# Mutational analysis of a minibinder against a LAGLIDADG domain protein

The target is a homing endonuclease LAGLIDADG domain-containing protein from Bradyrhizobium.

Target sequence: MLLDATQEDIDWFVGTVDNFGSIEIIRKNKNPTLILKFKTPYLDKLLAICDALQYAGSPSGPKKPSGDSVQPQYELVFRGQNLAMIENIVVPRMRTGKREVFAKRRAELHGMRKSLGLNGPQYFIDAAAETAT

Starting minibinder sequence: MLTYREVAAMSREEKIERLTELAEEVRDSPRSQPYNKDDAEWLLRKVEAGKLSDKQLTFFAFVVQGVAAQ

Co-folded model of the target and the binder:
Amino acid sequence: MLLDATQEDIDWFVGTVDNFGSIEIIRKNKNPTLILKFKTPYLDKLLAICDALQYAGSPSGPKKPSGDSVQPQYELVFRGQNLAMIENIVVPRMRTGKREVFAKRRAELHGMRKSLGLNGPQYFIDAAAETAT
Amino acid sequence: MLTYREVAAMSREEKIERLTELAEEVRDSPRSQPYNKDDAEWLLRKVEAGKLSDKQLTFFAFVVQGVAAQ
């Protein structure tokens, strides 16, 4: 991912994260994680994200509509090493409030990890579990 | 800032040197958030211990440059 991403694609993606990205903490028992999620009825939009990032994965869905939605929803989720790489590109280039949301979520995750006694870096949770210390 | 490909193309020794410089900058900067200082300290201990693979060195050197740029 990102090996030969163009500056044009990076700039487009930064705007896409700012307008449509959701930065969330998923709490699963003893290993909370940060994700970047895109959710939309428009599959082609998520495929454009994959193309811009040179990401080999694919969106999930369609999922059944809920609430007032009449369209099935697709999701694209980044976590772990993929999110850390994206964050490296996106956060220094963001011009709006979601820049601060990334920092807020990372600070929250740090506090959650300390309270759970989890040692090791945030960016390497899965790798830390495999390589220890 | 280097691209992922540019970092991946560095020798192991160059990756270690770059990761060390960037992690020390993050650790020592008053602008760094506490969670970034903790990560930087962890990285420096792993580099000193010689326990990072070439793939890990590439990944960490790429990510830390963005943290240092904040």

All structures and outcomes described here are computational predictions, and none comes from an experiment.

## 1. D38E and V63I

The binder mutations D38E and V63I are together predicted to be harmless but bring no gain, so the starting design remains the baseline. E38 trades a hydrogen bond to target H110 for packing and reaches a salt bridge with target K114. The larger I63 touches target M85, Y123 and F124 as well as A84, while binder F59 loses target F124. These changes may offset one another.

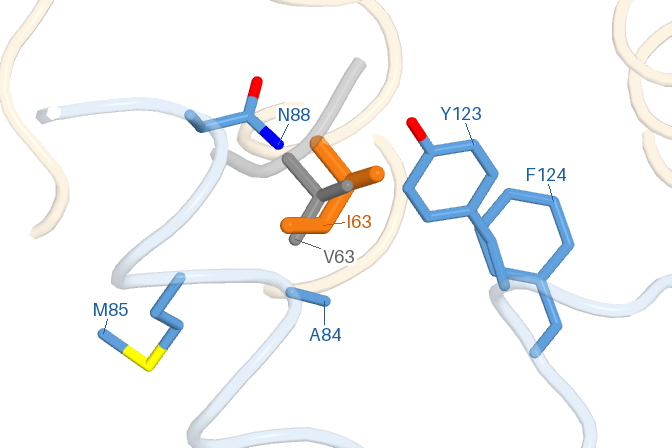
Binder V63I, with the old side chain in gray, the new one in orange, and target A84, M85, N88, Y123 and F124 in blue. In every panel, a dashed line is a polar contact in that particular model; the discussion ignores those that don't recur across predictions.

## 2. Y4K and D38E

Y4K with D38E is favored by the calculation and becomes the baseline. In helix 1, K4 preserves the tyrosine's packing against target L3 and M85 and adds a hydrogen bond to the backbone of target M1. E38 keeps the hydrogen bond to target H110 while pairing with K114. The benefit plausibly comes from long side chains adding polar contacts while retaining existing ones.

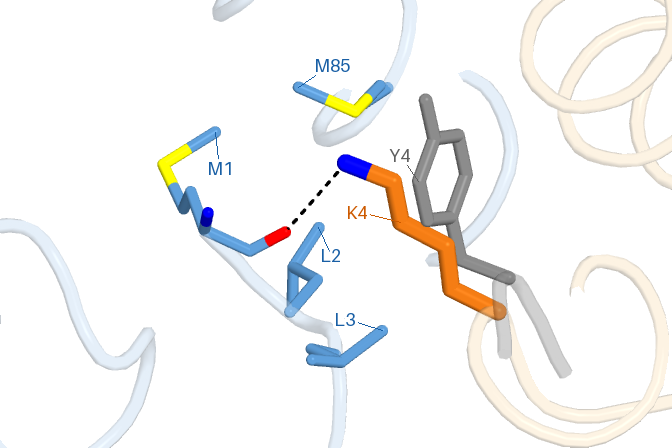
Binder Y4K beside target M1, L2, L3 and M85.

## 3. E38D, D39E, G66R and A69L

Combining E38D, D39E, G66R and A69L is expected to reduce affinity sharply. No reliable complex emerges, so only the old contacts offer clues. In the baseline, binder D39 hydrogen-bonds to the backbone of target Q122 and Y123, a geometry that a longer side chain could upset. Binder G66 and A69 lie near target P92, where added bulk may not fit.

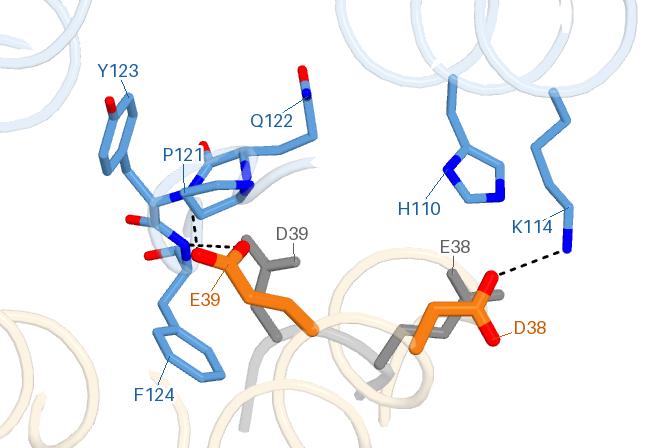
Binder D39E and E38D with target H110, K114 and P121 to F124.

## 4. W42Y and V64M

The W42Y and V64M mutant is predicted to be helpful, and both mutations are carried forward. In helix 3, Y42 rests against target P121 and F124 as the tryptophan does, suggesting that a single ring suffices. M64, in helix 4, gives up the valine's contact with target F124 and finds no lasting partner. The contacts do not explain the gain.

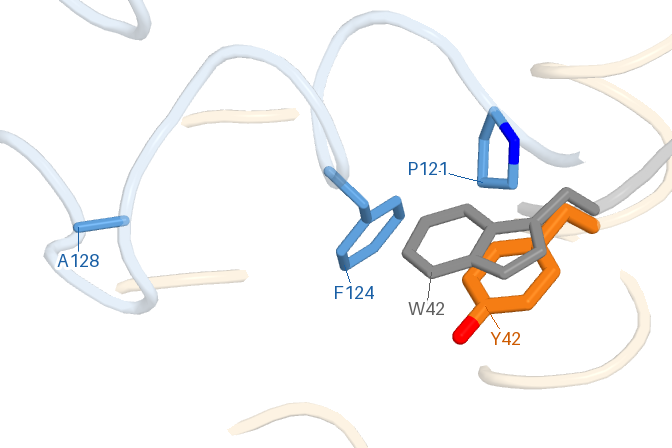
Binder W42Y near target P121, F124 and A128.

## 5. R5K and L43K

R5K paired with L43K is strongly disfavored by the calculation, and the binder's placement becomes uncertain. In the baseline, R5 lies along target L3 and forms a salt bridge with target D4, while L43 meets target F124. Lysine keeps the charge at position 5 but lacks arginine's broad guanidinium group, and at position 43 it puts a charge into a nonpolar contact. Either could be costly.

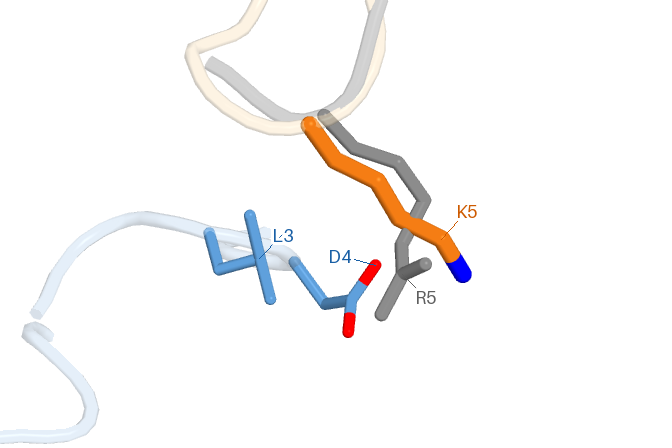
Binder R5K, superimposed on the baseline pose, with target L3 and D4.

## 6. V7I, E25K, A61V and F62L

Together, V7I, E25K, A61V and F62L are expected to enhance affinity, and all four enter the baseline. Only position 62 consistently touches the target, with leucine taking over the phenylalanine's packing on target M85 and I89. Elsewhere, binder N36 gains a hydrogen bond to target Q122 and binder K46 meets target F124, although binder V63 and Q70 lose contacts. The helices may settle differently, but no single mutation can be credited.

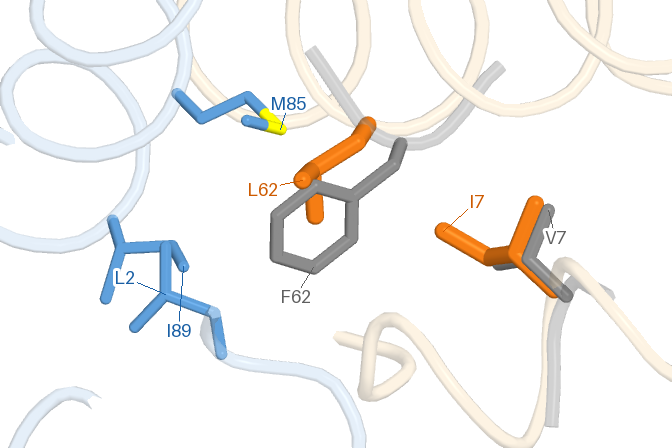
Binder F62L and V7I with target L2, M85 and I89.

## 7. Y42F, F60P, V63H and V67W

The mutant carrying Y42F, F60P, V63H and V67W is predicted to be harmful. The binder shifts, with F42 extending to target N119 and G120, H63 hydrogen-bonding to target Y123, and W67 covering target E87, N88, V91 and P92. Against these additions, P60 gives up most of the packing on target Y123 and F124, and binder K4 loses its bond to target M1. Proline may also distort helix 4.

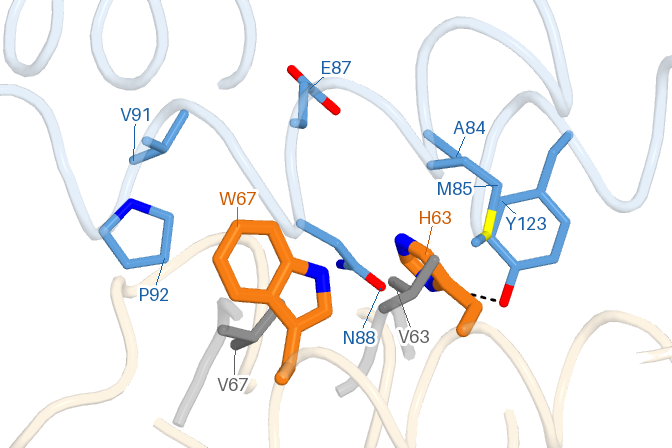
Binder V67W and V63H among target A84, E87, N88, V91, P92 and Y123.

## 8. R5Q and V63M

With R5Q and V63M, a large drop in affinity is expected, and the calculation finds no convincing arrangement of the chains. Neutral glutamine cannot reproduce the salt bridge from binder R5 to target D4. Methionine may also be too long for the space that binder V63 fills against target A84 and Y123.

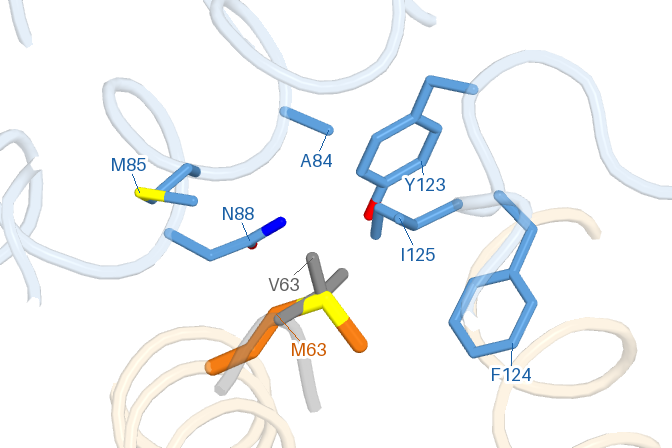
Binder V63M near target A84, M85, N88 and Y123 to I125.

## 9. R5K and L52R

The calculation heavily disfavors R5K combined with L52R. K5 only grazes target D4, losing both the salt bridge and the packing on target L3, so positive charge alone seems insufficient here. In a binder loop, R52 abandons the leucine's contact with target F124. Binder N36, K46 and F60 also lose contacts along target Q122 to F124, and either mutation could be responsible for the outcome.

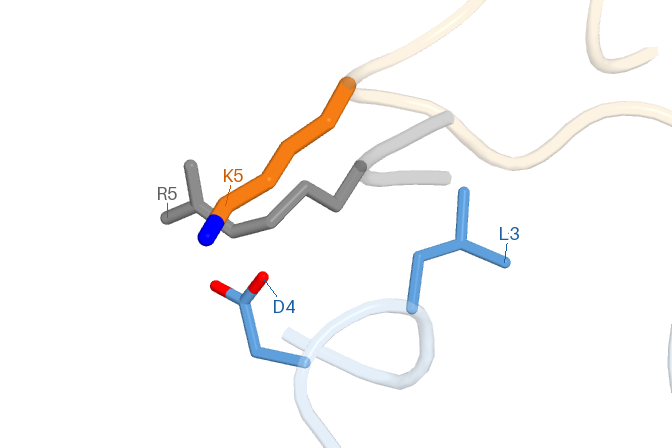
Binder R5K next to target L3 and D4.

## 10. R5K, A8L, Y35F and F60L

Introducing R5K, A8L, Y35F and F60L is predicted to be very harmful and leaves no trustworthy pose. In the baseline, Y35 lies against target R106, A107 and H110 and hydrogen-bonds to the backbone of target A103. Phenylalanine lacks the hydroxyl for that bond. The mutant also loses R5, adds bulk near target L3 and removes a ring from target Y123 and F124, so several causes are possible.

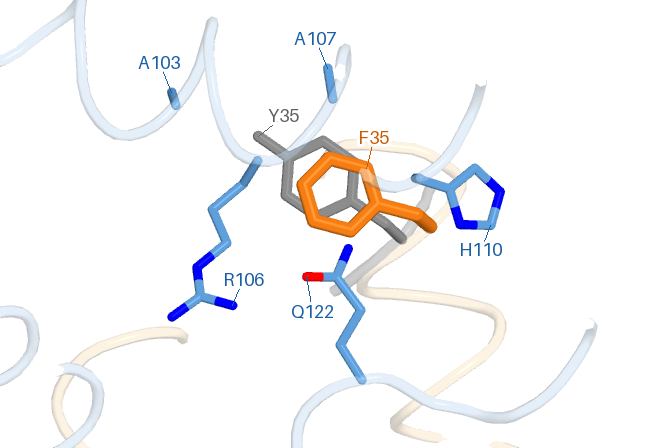
Binder Y35F with target A103, R106, A107, H110 and Q122.

## 11. A8T, E38I, L43F and F59L

A8T, E38I, L43F and F59L are jointly expected to reduce affinity greatly. T8, like alanine, only brushes target L3, and I38 exchanges the hydrogen bond to target H110 for contact with P121. F43 loses target F124, while the smaller L59 keeps target Q81 and M85 but no longer reaches A84. Poorer packing from both helices 3 and 4 is a likely contributor.

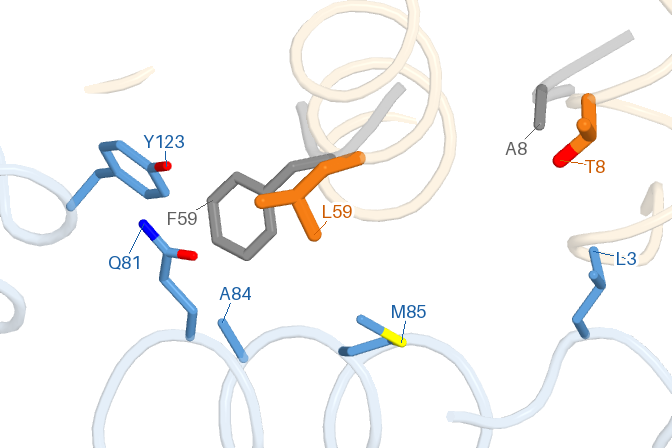
Binder F59L and A8T with target L3, Q81, A84, M85 and Y123.

## 12. M1W and Y35T

The M1W and Y35T mutant is strongly disfavored by the calculation, which cannot place it with confidence. Threonine is probably too short to replace the tyrosine along the target helix from A103 to H110. Tryptophan may separately disturb the contact between the binder's first residue and target P92.

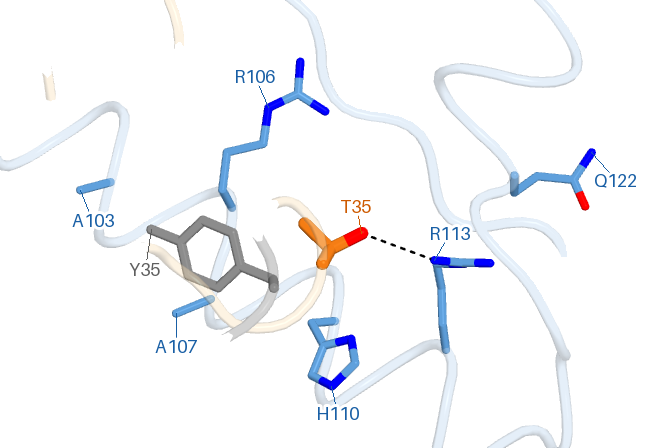
Binder Y35T facing target A103, R106, A107, H110 and R113.

## 13. D39L and Y42D

D39L with Y42D is predicted to be severely harmful. The binder adopts a different pose, in which L39 touches target P62 and D42 has no stable partner. Leucine's side chain cannot accept hydrogen bonds from the backbone of target Q122 and Y123, and aspartate is a poor match for target P121 and F124. Helix 3 appears to need its polar and nonpolar groups in their former places.

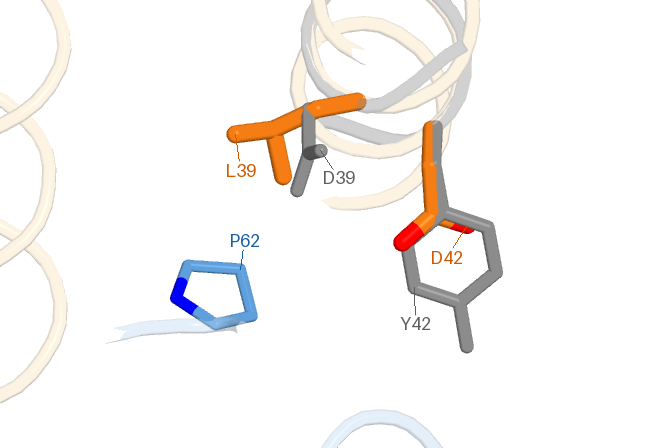
Binder D39L and Y42D with target P62, the baseline binder being overlaid on the new pose.

## 14. K4W, Y35N, L52I and A69E

Much lower affinity is expected from K4W, Y35N, L52I and A69E, and the binding mode is unresolved. The mutations alter four baseline contacts: K4 with the target's N terminus, Y35 with the target helix around A107, L52 with target F124, and A69 with target P92. Loss of the Y35 ring is a plausible cause, though it is not isolated.

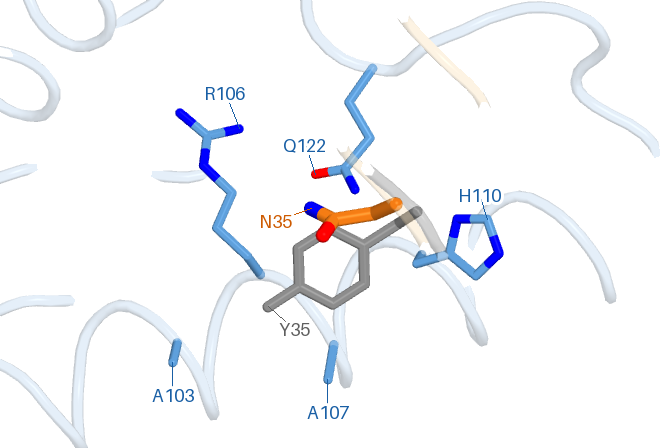
Binder Y35N alongside target A103, R106, A107, H110 and Q122.

## 15. F59Y and F60R

The neighboring mutations F59Y and F60R are predicted to be highly harmful, with no dependable structure for the complex. In the baseline, F59 sits on target Q81, A84 and M85, and F60 on target Y123 and F124. Placing a hydroxyl and a charge in these largely nonpolar contacts probably carries a desolvation cost.

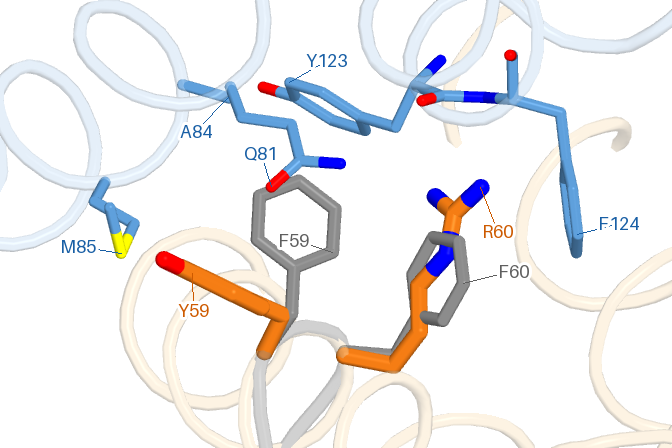
Binder F59Y and F60R, superimposed on the baseline pose, with target Q81, A84, M85, Y123 and F124.

## 16. K46L and Q56E

The calculation favors K46L with Q56E, and this mutant becomes the baseline. L46 contacts target F124 as the lysine does, and a fully nonpolar side chain may suit that ring better. E56 makes no persistent target contact but could act indirectly. Binder D39 gains a further hydrogen bond to target Q122, while binder L52 loses target F124 and binder F60 and V67 lose target Y123.

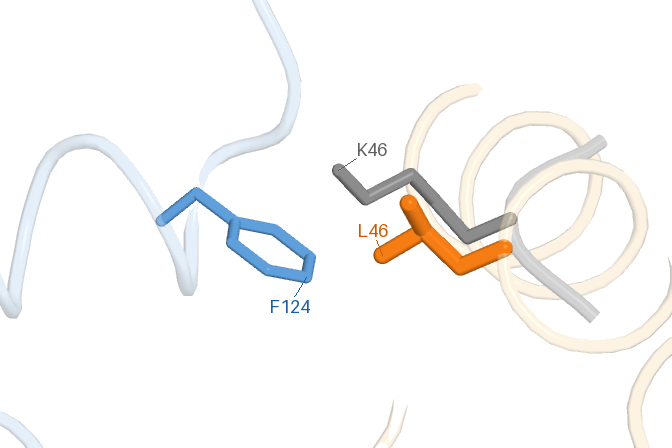
Binder K46L beside target F124.

## 17. K4S, F60L, L62Y and V63I

K4S, F60L, L62Y and V63I are expected to reduce affinity substantially and yield no credible pose. Serine is probably too short to follow K4 along target M1 to L3. L60 removes a ring from target F124, and Y62 brings a hydroxyl toward the nonpolar target M85 and I89. V63I is tolerated in mutant 1, making it a weaker suspect, although the background differs.

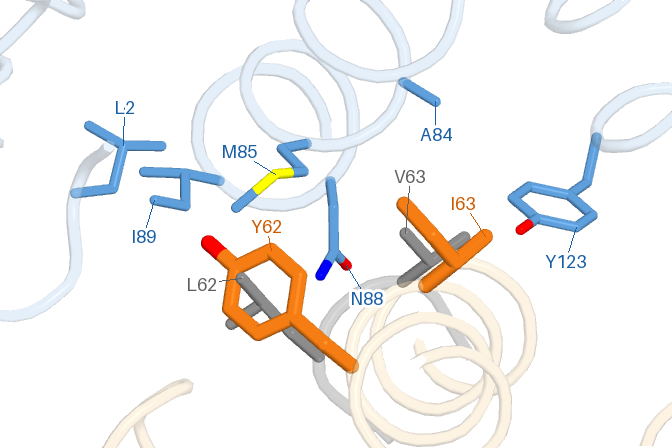
Binder V63I and L62Y among target L2, A84, M85, N88, I89 and Y123.

## 18. F59Y and M64V

Pairing F59Y with M64V is heavily disfavored by the calculation. The binder docks differently: Y59 leaves target Q81, A84 and M85 for A128, and position 64 moves from target Y123 to F124. Because the starting design accommodates V64, the hydroxyl at position 59 is the likelier cause.

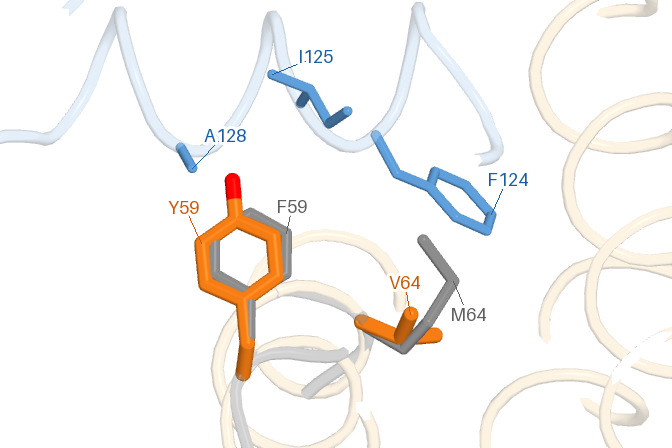
Binder F59Y and M64V with target F124, I125 and A128, the baseline binder being overlaid on the new pose.

## 19. Y35F, F59A, L62V and M64V

The combination of Y35F, F59A, L62V and M64V is predicted to be very harmful, and its position on the target is ill defined. Every mutation trims a contacting side chain. F35 cannot make the tyrosine's bond to target A103, and the other three probably leave gaps over target A84, M85, I89 and Y123.

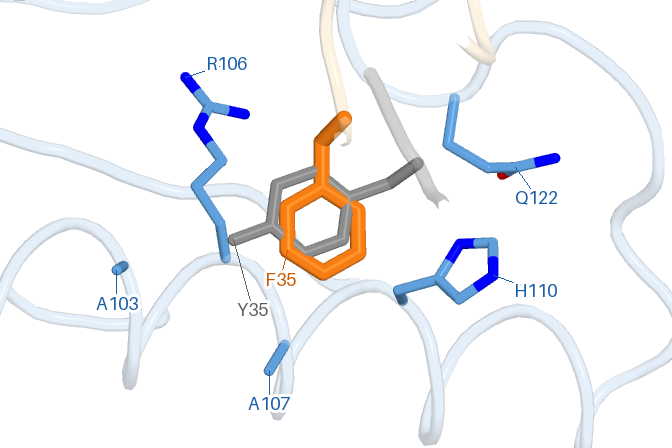
Binder Y35F near target A103, R106, A107, H110 and Q122.

## The resulting design and the target's preferences

Mutant 16 is the best design overall. It carries Y4K, V7I, E25K, D38E, W42Y, K46L, Q56E, A61V, F62L and V64M, has a confidently predicted interface, and is strongly favored by the calculation over the start.

Final sequence: MLTKREIAAMSREEKIERLTELAEKVRDSPRSQPYNKEDAEYLLRLVEAGKLSDKELTFFVLVMQGVAAQ

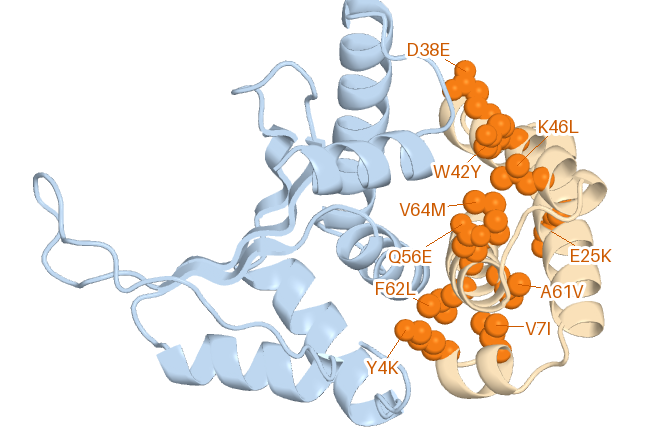
The final complex, with the target in pale blue, the binder in pale orange and side chains that differ from the start as orange spheres.

The predictions favor a nonpolar center bordered by specific polar contacts, although each preference is inferred from mutants with several changes. On binder helix 4, they favor phenylalanine at 59, leucine at 62 and a compact side chain such as valine at 63, covering target Q81, A84, M85 and I89. Around target F124, they favor binder Y42, L43, L46 and F60.

At the edges, the preferred binder residues are lysine at 4 for the backbone of target M1, arginine at 5 for target D4, tyrosine at 35 for the target helix from A103 to H110, and aspartate at 39 for the backbone of target Q122 and Y123.

Every mutant that replaces binder R5, Y35, D39, L43, F59 or F60 is disfavored, even when the substitution is conservative. The predictions thus argue against altering these residues, adding charge at binder positions 42, 43, 52 or 60 near target F124, or trading established contacts for new ones.